A binder for this site on the plasmid stabilization protein faces a mixed chemical problem. Hydrophobic side chains that can be shielded from water lie among positively charged lysines and an arginine, next to a loop whose backbone is open to hydrogen bonding.

The target sequence is: MTINYSKQAIKFLKKQDKPTRERIINAINLLPDGDVKKLQGQSAYRLRVGDFRILFDKNGNILFIEKIDNRGQVYK

The starting design, a minibinder of 77 residues, is: MEIYTLDDFIREVREMLTQPYRPAARRTLRRLLRRLERFRRRARAAGGAPQQATNALIAAVLIELPDPSERLEASQQ

Predicted complex (target, then binder):
Amino acid sequence: MTINYSKQAIKFLKKQDKPTRERIINAINLLPDGDVKKLQGQSAYRLRVGDFRILFDKNGNILFIEKIDNRGQVYK
Amino acid sequence: MEIYTLDDFIREVREMLTQPYRPAARRTLRRLLRRLERFRRRARAAGGAPQQATNALIAAVLIELPDPSERLEASQQ
Repeated sequence: MTINYSKQAIKFLKKQDKPTRERIINAINLLPDGDVKKLQGQSAYRLRVGDFRILFDKNGNILFIEKIDNRGQVYK
Repeated sequence: MEIYTLDDFIREVREMLTQPYRPAARRTLRRLLRRLERFRRRARAAGGAPQQATNALIAAVLIELPDPSERLEASQQ
């Protein structure tokens, strides 16, 4: 399992405190386990970690962390 | 597609060293930068590195990075 990060994801993580970065990164490393929902009609998925939402794509053995955000935005 | 590269991350850590971090945090940043640069040197000498190994290093360094509050003076202690 290979996990790639987007530039947005890295920039977001750098702005968080250490406990938050660790929590998010640990949850990403447990993928595909966790609070995951598949977005309909796409290879895109949403991982929820507390108030954070992680948008990722799955392509074979590669996961791409496309976007991380906060503030309770709702994606279905 | 904007994939984050090892070169991008090294540049970001070097930028952090230009910030007024506490001495302990600066020491951590220098150690992390040294680890990243050593990995890059070895990867270049070998003609590249597996993407998984690069990403694992980036994730490990991200966890250890000082957070923004460590840039403040200790005058509030």

Every complex described here is a computed model, and every outcome is a prediction rather than a measurement.

At the start, the binder's Glu2 and Tyr4 form backbone hydrogen bonds with target Lys7 and Tyr5, while its first helix offers Glu12 to target Lys11 and Lys14. Its third helix sets Asn55 against the target's N-terminal loop, and Leu62 and Ile63 against the target's helices. Each candidate is made from and compared with the reference, the best design so far, which is initially this starting design.

The first candidate, L62V, is predicted to boost binding. Like leucine, valine at this position in the third helix nestles against target Ile10, Leu13 and Ile25, with its backbone hydrogen-bonded to Arg21. The gains are elsewhere: binder Asp8 forms a salt bridge with target Lys7, and binder Ala59 and Leu65 reach target Ile25 and Lys14, respectively. A smaller hydrophobic side chain may let the surfaces settle closer together. L62V is carried forward.

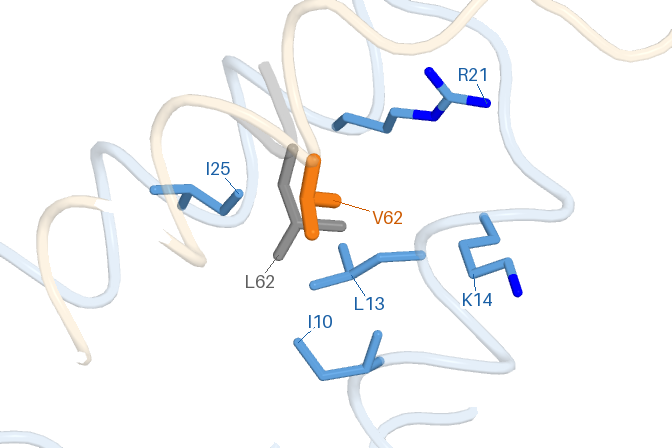
L62V with target Ile10, Leu13, Lys14, Arg21 and Ile25, showing the old side chain in gray, the new one in orange and target residues in blue. In every panel, a dashed line is a polar contact in that particular model; the text follows the consensus of the predictions, so the two can differ.

E12Y, in the first helix, is predicted to diminish binding. Glutamate forms a salt bridge with target Lys14, whereas tyrosine only leans against that lysine, and binder Gln52 also loses a hydrogen bond to the backbone of target Met1. A neutral ring seems a poor exchange for a complementary charge, and Glu12 stays.

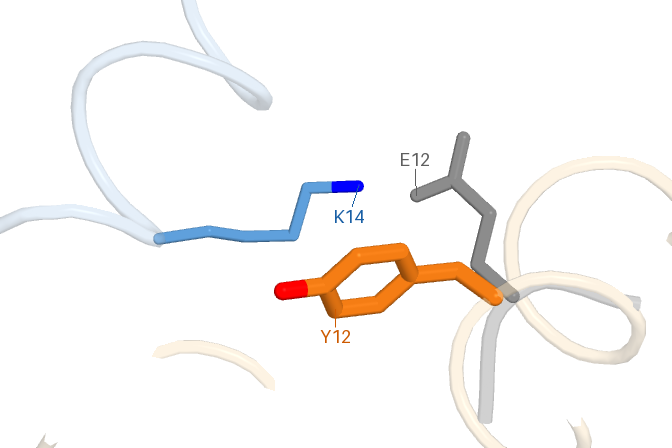
E12Y with target Lys14.

With N55Q, the models predict a large boost in binding. In the third helix, asparagine hydrogen-bonds to target Asn4 and the backbone of target Ile3. Glutamine, longer by a methylene group, lies against both residues and bonds to the backbone of target Tyr5, so its extra reach probably suits this loop. New hydrogen bonds also join binder Gln51 to target Asn4 and binder Tyr4 to target Lys14, while binder Met1 meets target Glu66. The reference becomes N55Q/L62V.

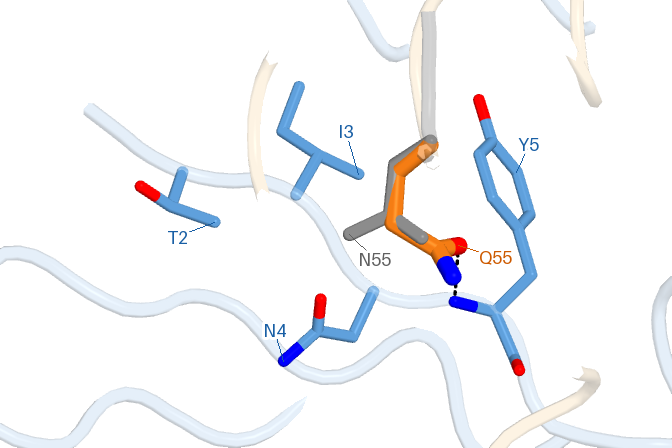
N55Q with target Thr2, Ile3, Asn4 and Tyr5.

E12D leaves predicted binding about the same. The shorter aspartate keeps the salt bridge to target Lys14, although binder Glu2 loses its bridge to target Lys7 and binder Met1 leaves target Glu66. Set beside the tyrosine result, this suggests that charge matters more than length at position 12. The reference keeps glutamate.

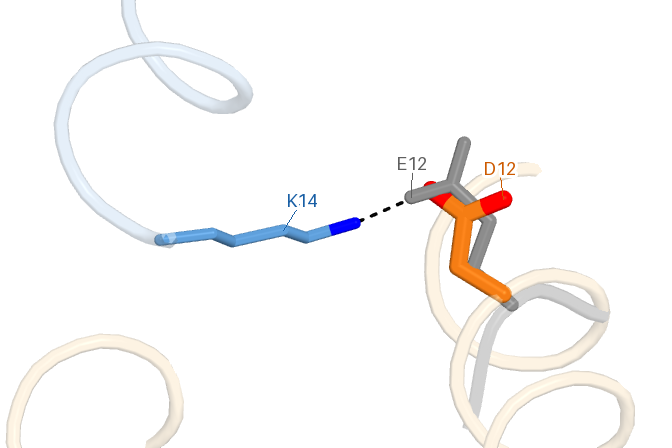
E12D with target Lys14.

I3V, in the binder's N-terminal loop, is predicted to make little difference. Valine touches target Asn4 and Phe64 just as isoleucine does, so the extra carbon appears dispensable. The substitution is not retained.

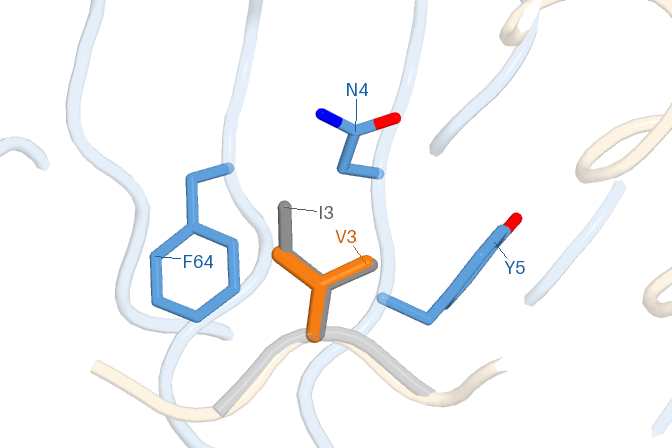
I3V with target Asn4, Tyr5 and Phe64.

Y4E is predicted to diminish binding sharply. In the same loop, tyrosine rests against target Lys7 and Ile10 and pairs its backbone with that of target Tyr5. Glutamate holds no lasting contact, and although binder Phe9 now reaches target Ile10, other interactions fall away, including the bridge from binder Glu2 to target Lys7. The ring probably helps anchor the loop, a job that a carboxylate does poorly even beside a lysine. Tyr4 stays.

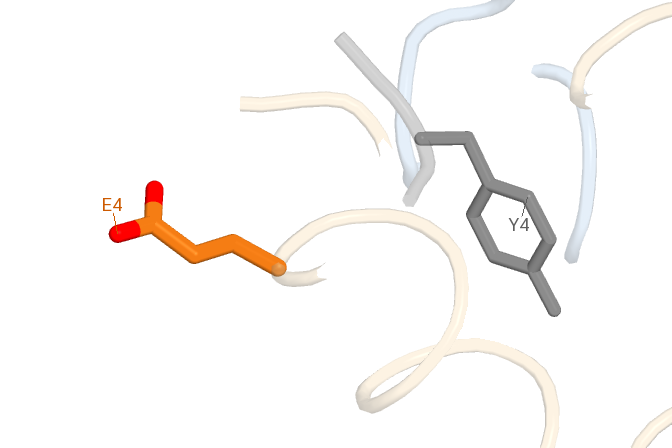
Y4E, with the old binder laid onto the new pose and no target residue close enough to be drawn.

For I58F, in the third helix, predicted binding is greatly diminished. Isoleucine only grazes target Ile10, and phenylalanine finds no stable partner. Binder Gln51 and Gln55 lose their contacts with target Asn4, and binder Tyr4 loses its hydrogen bond to target Lys14. The bulky ring may alter how the helix sits, which would explain why a position with so little direct contact matters. Ile58 is kept.

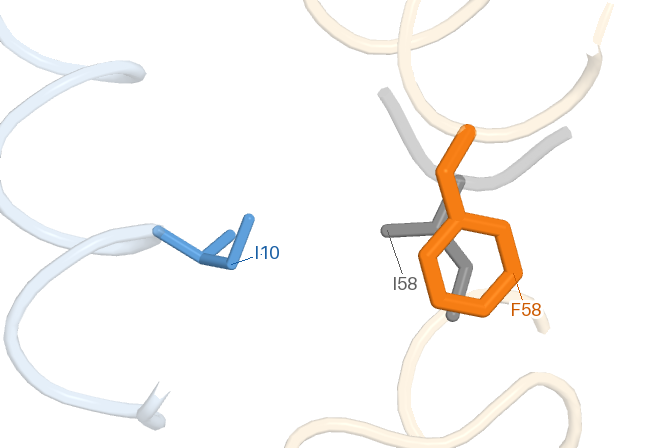
I58F with target Ile10.

P66W is expected to diminish binding severely. Proline, in the loop after the third helix, hydrogen-bonds through its backbone to target Arg21, which tryptophan merely brushes. The backbone of binder Ile63 picks up that arginine, but binder Gln51 and Gln55 lose their hydrogen bonds to the target's N-terminal loop. Proline restricts backbone rotation and may hold a shape on which even distant contacts depend. It remains in the reference.

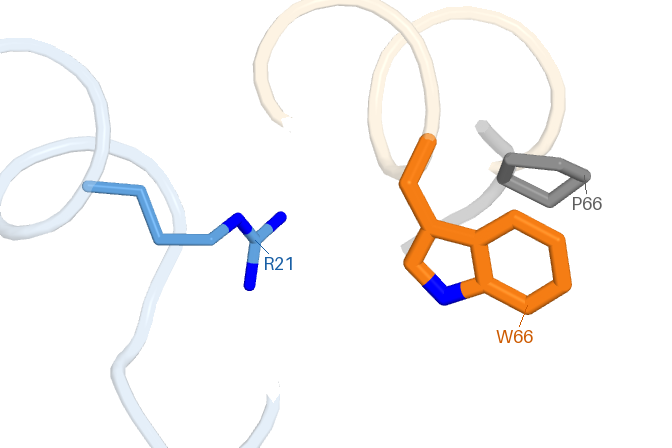
P66W with target Arg21, the old binder laid onto the new pose.

Further along that loop, P68Q is predicted to diminish binding. The proline ring sits against target Lys15, while glutamine makes no persistent contact, and the hydrogen bond from binder Tyr4 to target Lys14 disappears. A flexible polar side chain plausibly supplies neither the stiffness nor the compact nonpolar surface of proline. Pro68 stays.

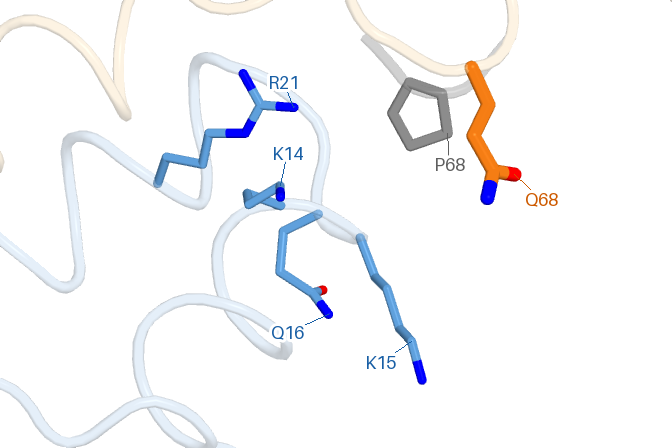
P68Q with target Lys14, Lys15, Gln16 and Arg21.

E2G has essentially no effect on predicted binding. Removing this side chain near the binder's N-terminus removes its salt bridge and packing with target Lys7, but the hydrogen bond between their backbones survives. That bond may be the more important part of the contact. The reference is unchanged.

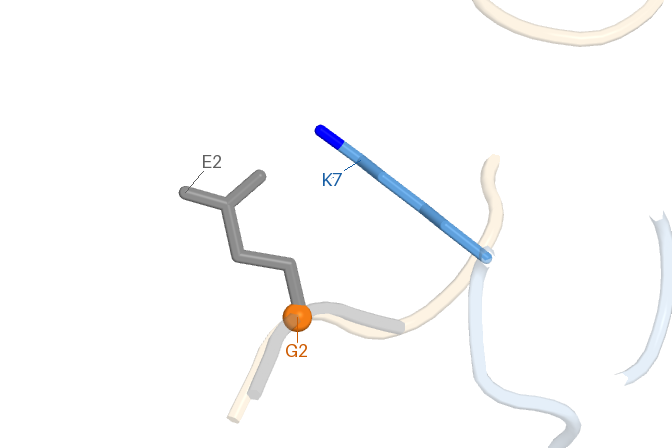
E2G with target Lys7.

With E2Q, binding is predicted to hold level. Neutral glutamine preserves the backbone bond to target Lys7 and gives up the side-chain contacts, while binder Met1 slips off target Glu66. As with glycine, the negative charge appears optional, but there is no gain and Glu2 stays.

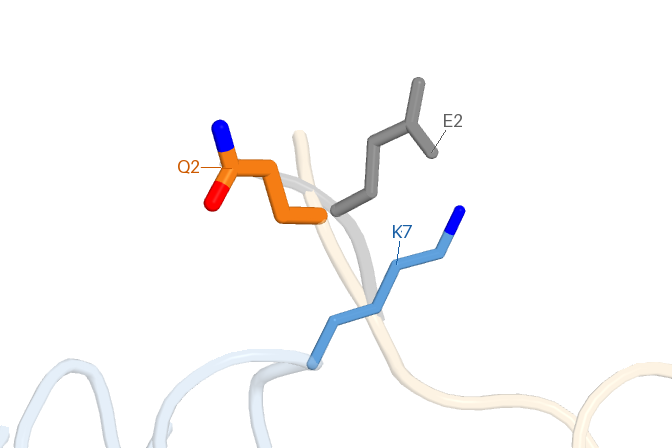
E2Q with target Lys7.

The paired substitutions F9M/E64R are predicted to boost binding. In the first helix, Phe9 has only a glancing contact with target Lys14, and methionine has none that lasts. In the third, Glu64 skims target Arg21, and arginine skims both Lys18 and Arg21. These local contacts do not explain the gain. Elsewhere, binder Met1 moves from target Phe64 and Glu66 to target Ser6, Asn61 and Leu63, and binder Ile3 also leaves target Phe64. This rearrangement may contribute, but neither substitution can be credited alone. Both enter the reference.

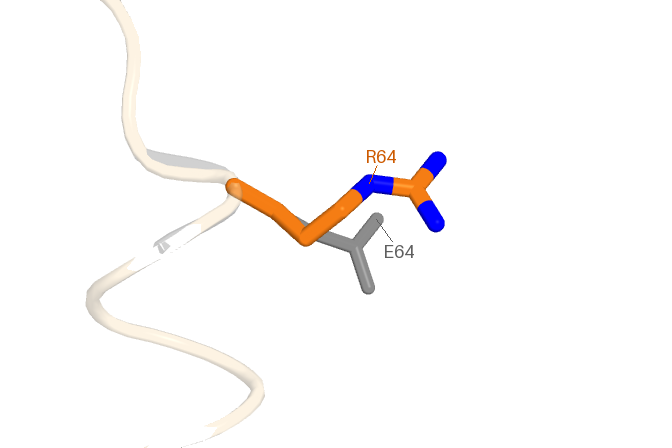
E64R, with no target residue close enough to be drawn.

Applied to this new reference, I3V is predicted to leave binding much as it is. Isoleucine lies against target Asn4, whereas valine only lightly meets target Tyr5, Ser6 and Lys7. Binder Gln51 gains packing against target Asn4, and binder Pro68 parts from target Lys15. The smaller residue thus seems tolerated in both backgrounds, though it is not adopted.

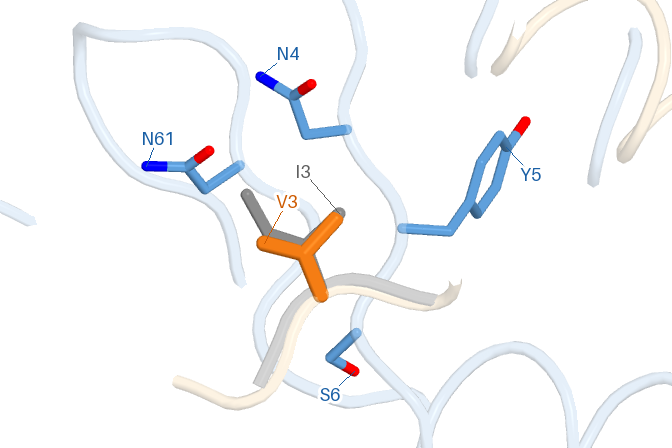
I3V with target Asn4, Tyr5, Ser6 and Asn61.

E2R strongly diminishes predicted binding. The backbone bond to target Lys7 persists, but a positive charge now stands beside that lysine in place of a salt bridge, and binder Asp8 loses its own bridge to it. Since glycine and glutamine are tolerated, the likely cause is repulsion rather than the missing acid: reversing a charge can cost far more than removing it. Glu2 is kept.

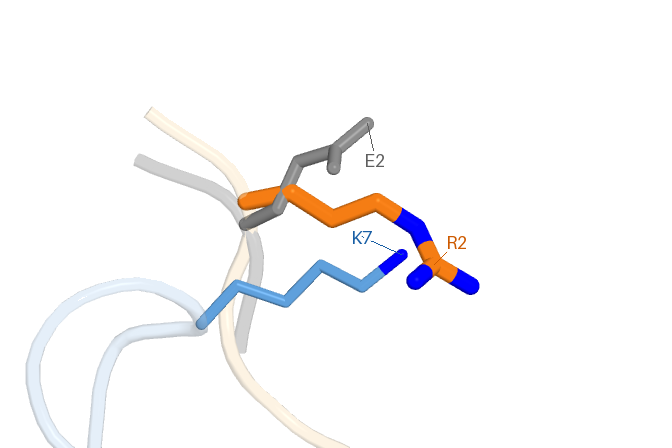
E2R with target Lys7.

D8E, in the first helix, is predicted to be roughly neutral for binding. Glutamate maintains the salt bridge with target Lys7 and adds some packing against it, while binder Asp67 loses its bridge to target Arg21. Either acid seems able to serve here, and the reference retains aspartate.

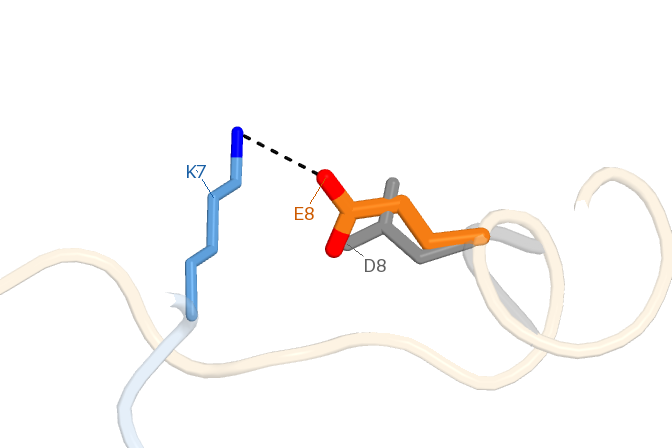
D8E with target Lys7.

For E70D, the models predict no appreciable change in binding. Glutamate in the binder's C-terminal loop forms a salt bridge with target Lys18, which the shorter aspartate scarcely reaches. This bridge probably contributes little, as is common for ion pairs exposed to water. Glu70 stays.

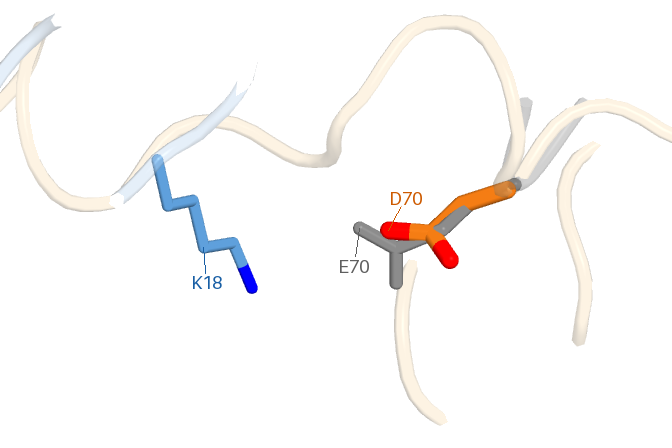
E70D with target Lys18.

Y4F is expected to leave binding about where it is. Phenylalanine reproduces tyrosine's contacts with target Lys7 and Ile10, along with the backbone bond to target Tyr5, although binder Asp67 loses its bridge to target Arg21 and binder Pro68 leaves target Lys15. Together with Y4E, this points to the ring rather than the hydroxyl as the useful feature. The reference keeps tyrosine.

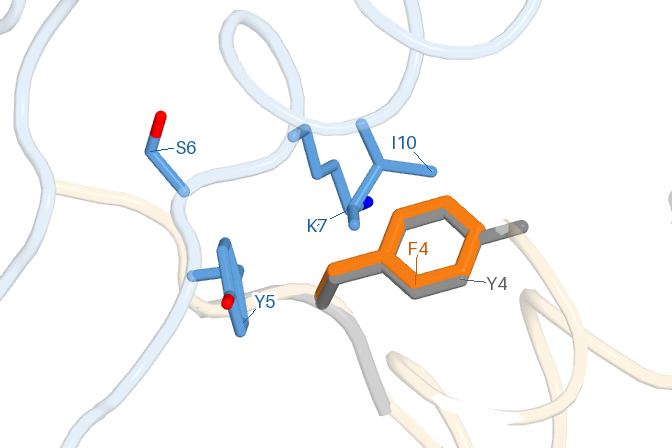
Y4F with target Tyr5, Ser6, Lys7 and Ile10.

V62I is predicted to diminish binding. Isoleucine meets the same target residues as valine, Ile10, Leu13 and Ile25, and keeps the backbone bond to Arg21, yet binder Met1 loses its place against target Ser6, Asn61 and Leu63. Leucine and isoleucine are each a carbon larger than valine and both fare worse, suggesting that size here affects how the whole binder is seated. Val62 stays.

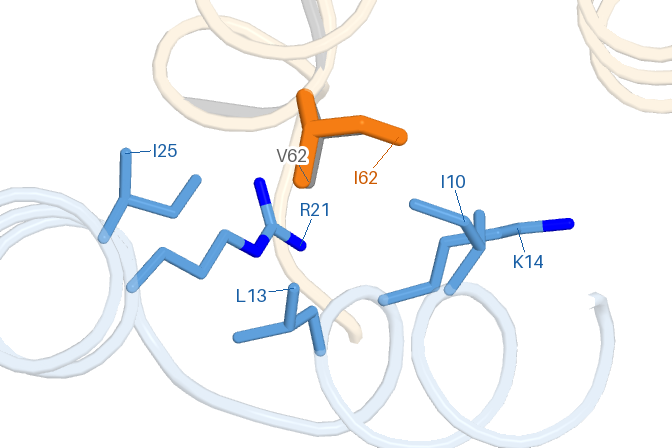
V62I with target Ile10, Leu13, Lys14, Arg21 and Ile25.

The best design overall carries F9M/N55Q/L62V/E64R. It is predicted to bind far better than the start, and its interface is modelled with confidence.

Its sequence is: MEIYTLDDMIREVREMLTQPYRPAARRTLRRLLRRLERFRRRARAAGGAPQQATQALIAAVVIRLPDPSERLEASQQ

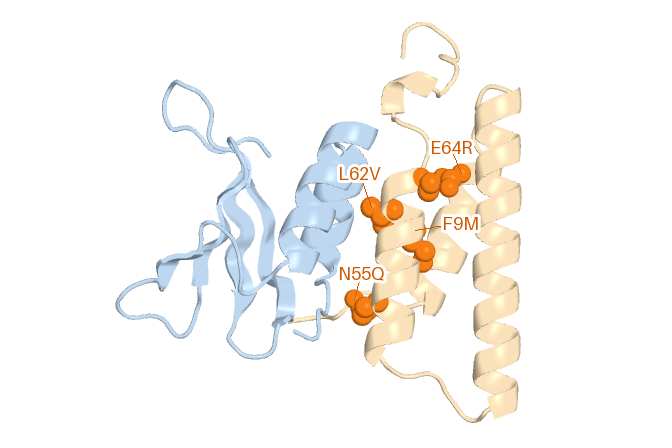
The whole final complex, with the target in pale blue, the binder in pale orange and the side chains that differ from the start as orange spheres.

Against this target, the predictions favor a binder that combines closely sized hydrophobic contacts with hydrogen bonds to the backbone of the target's N-terminal loop. On the binder, that means a compact valine at position 62 facing target Ile10, Leu13 and Ile25, a glutamine at 55 long enough to reach the backbone of target Tyr5, and an aromatic ring at 4 against target Lys7 and Ile10. An acid of either length suits position 12 opposite target Lys14, and likewise position 8 opposite target Lys7. Prolines are favored at binder positions 66 and 68, while binder Met9 and Arg64 are supported only as a pair.

The models allow some freedom at binder positions 3 and 70, and accept a neutral residue at 2. They disfavor a positive charge at 2, an acid in place of the ring at 4, a ring in place of the acid at 12, added bulk at 58 or 62, and exchanging the loop prolines for tryptophan at 66 or glutamine at 68.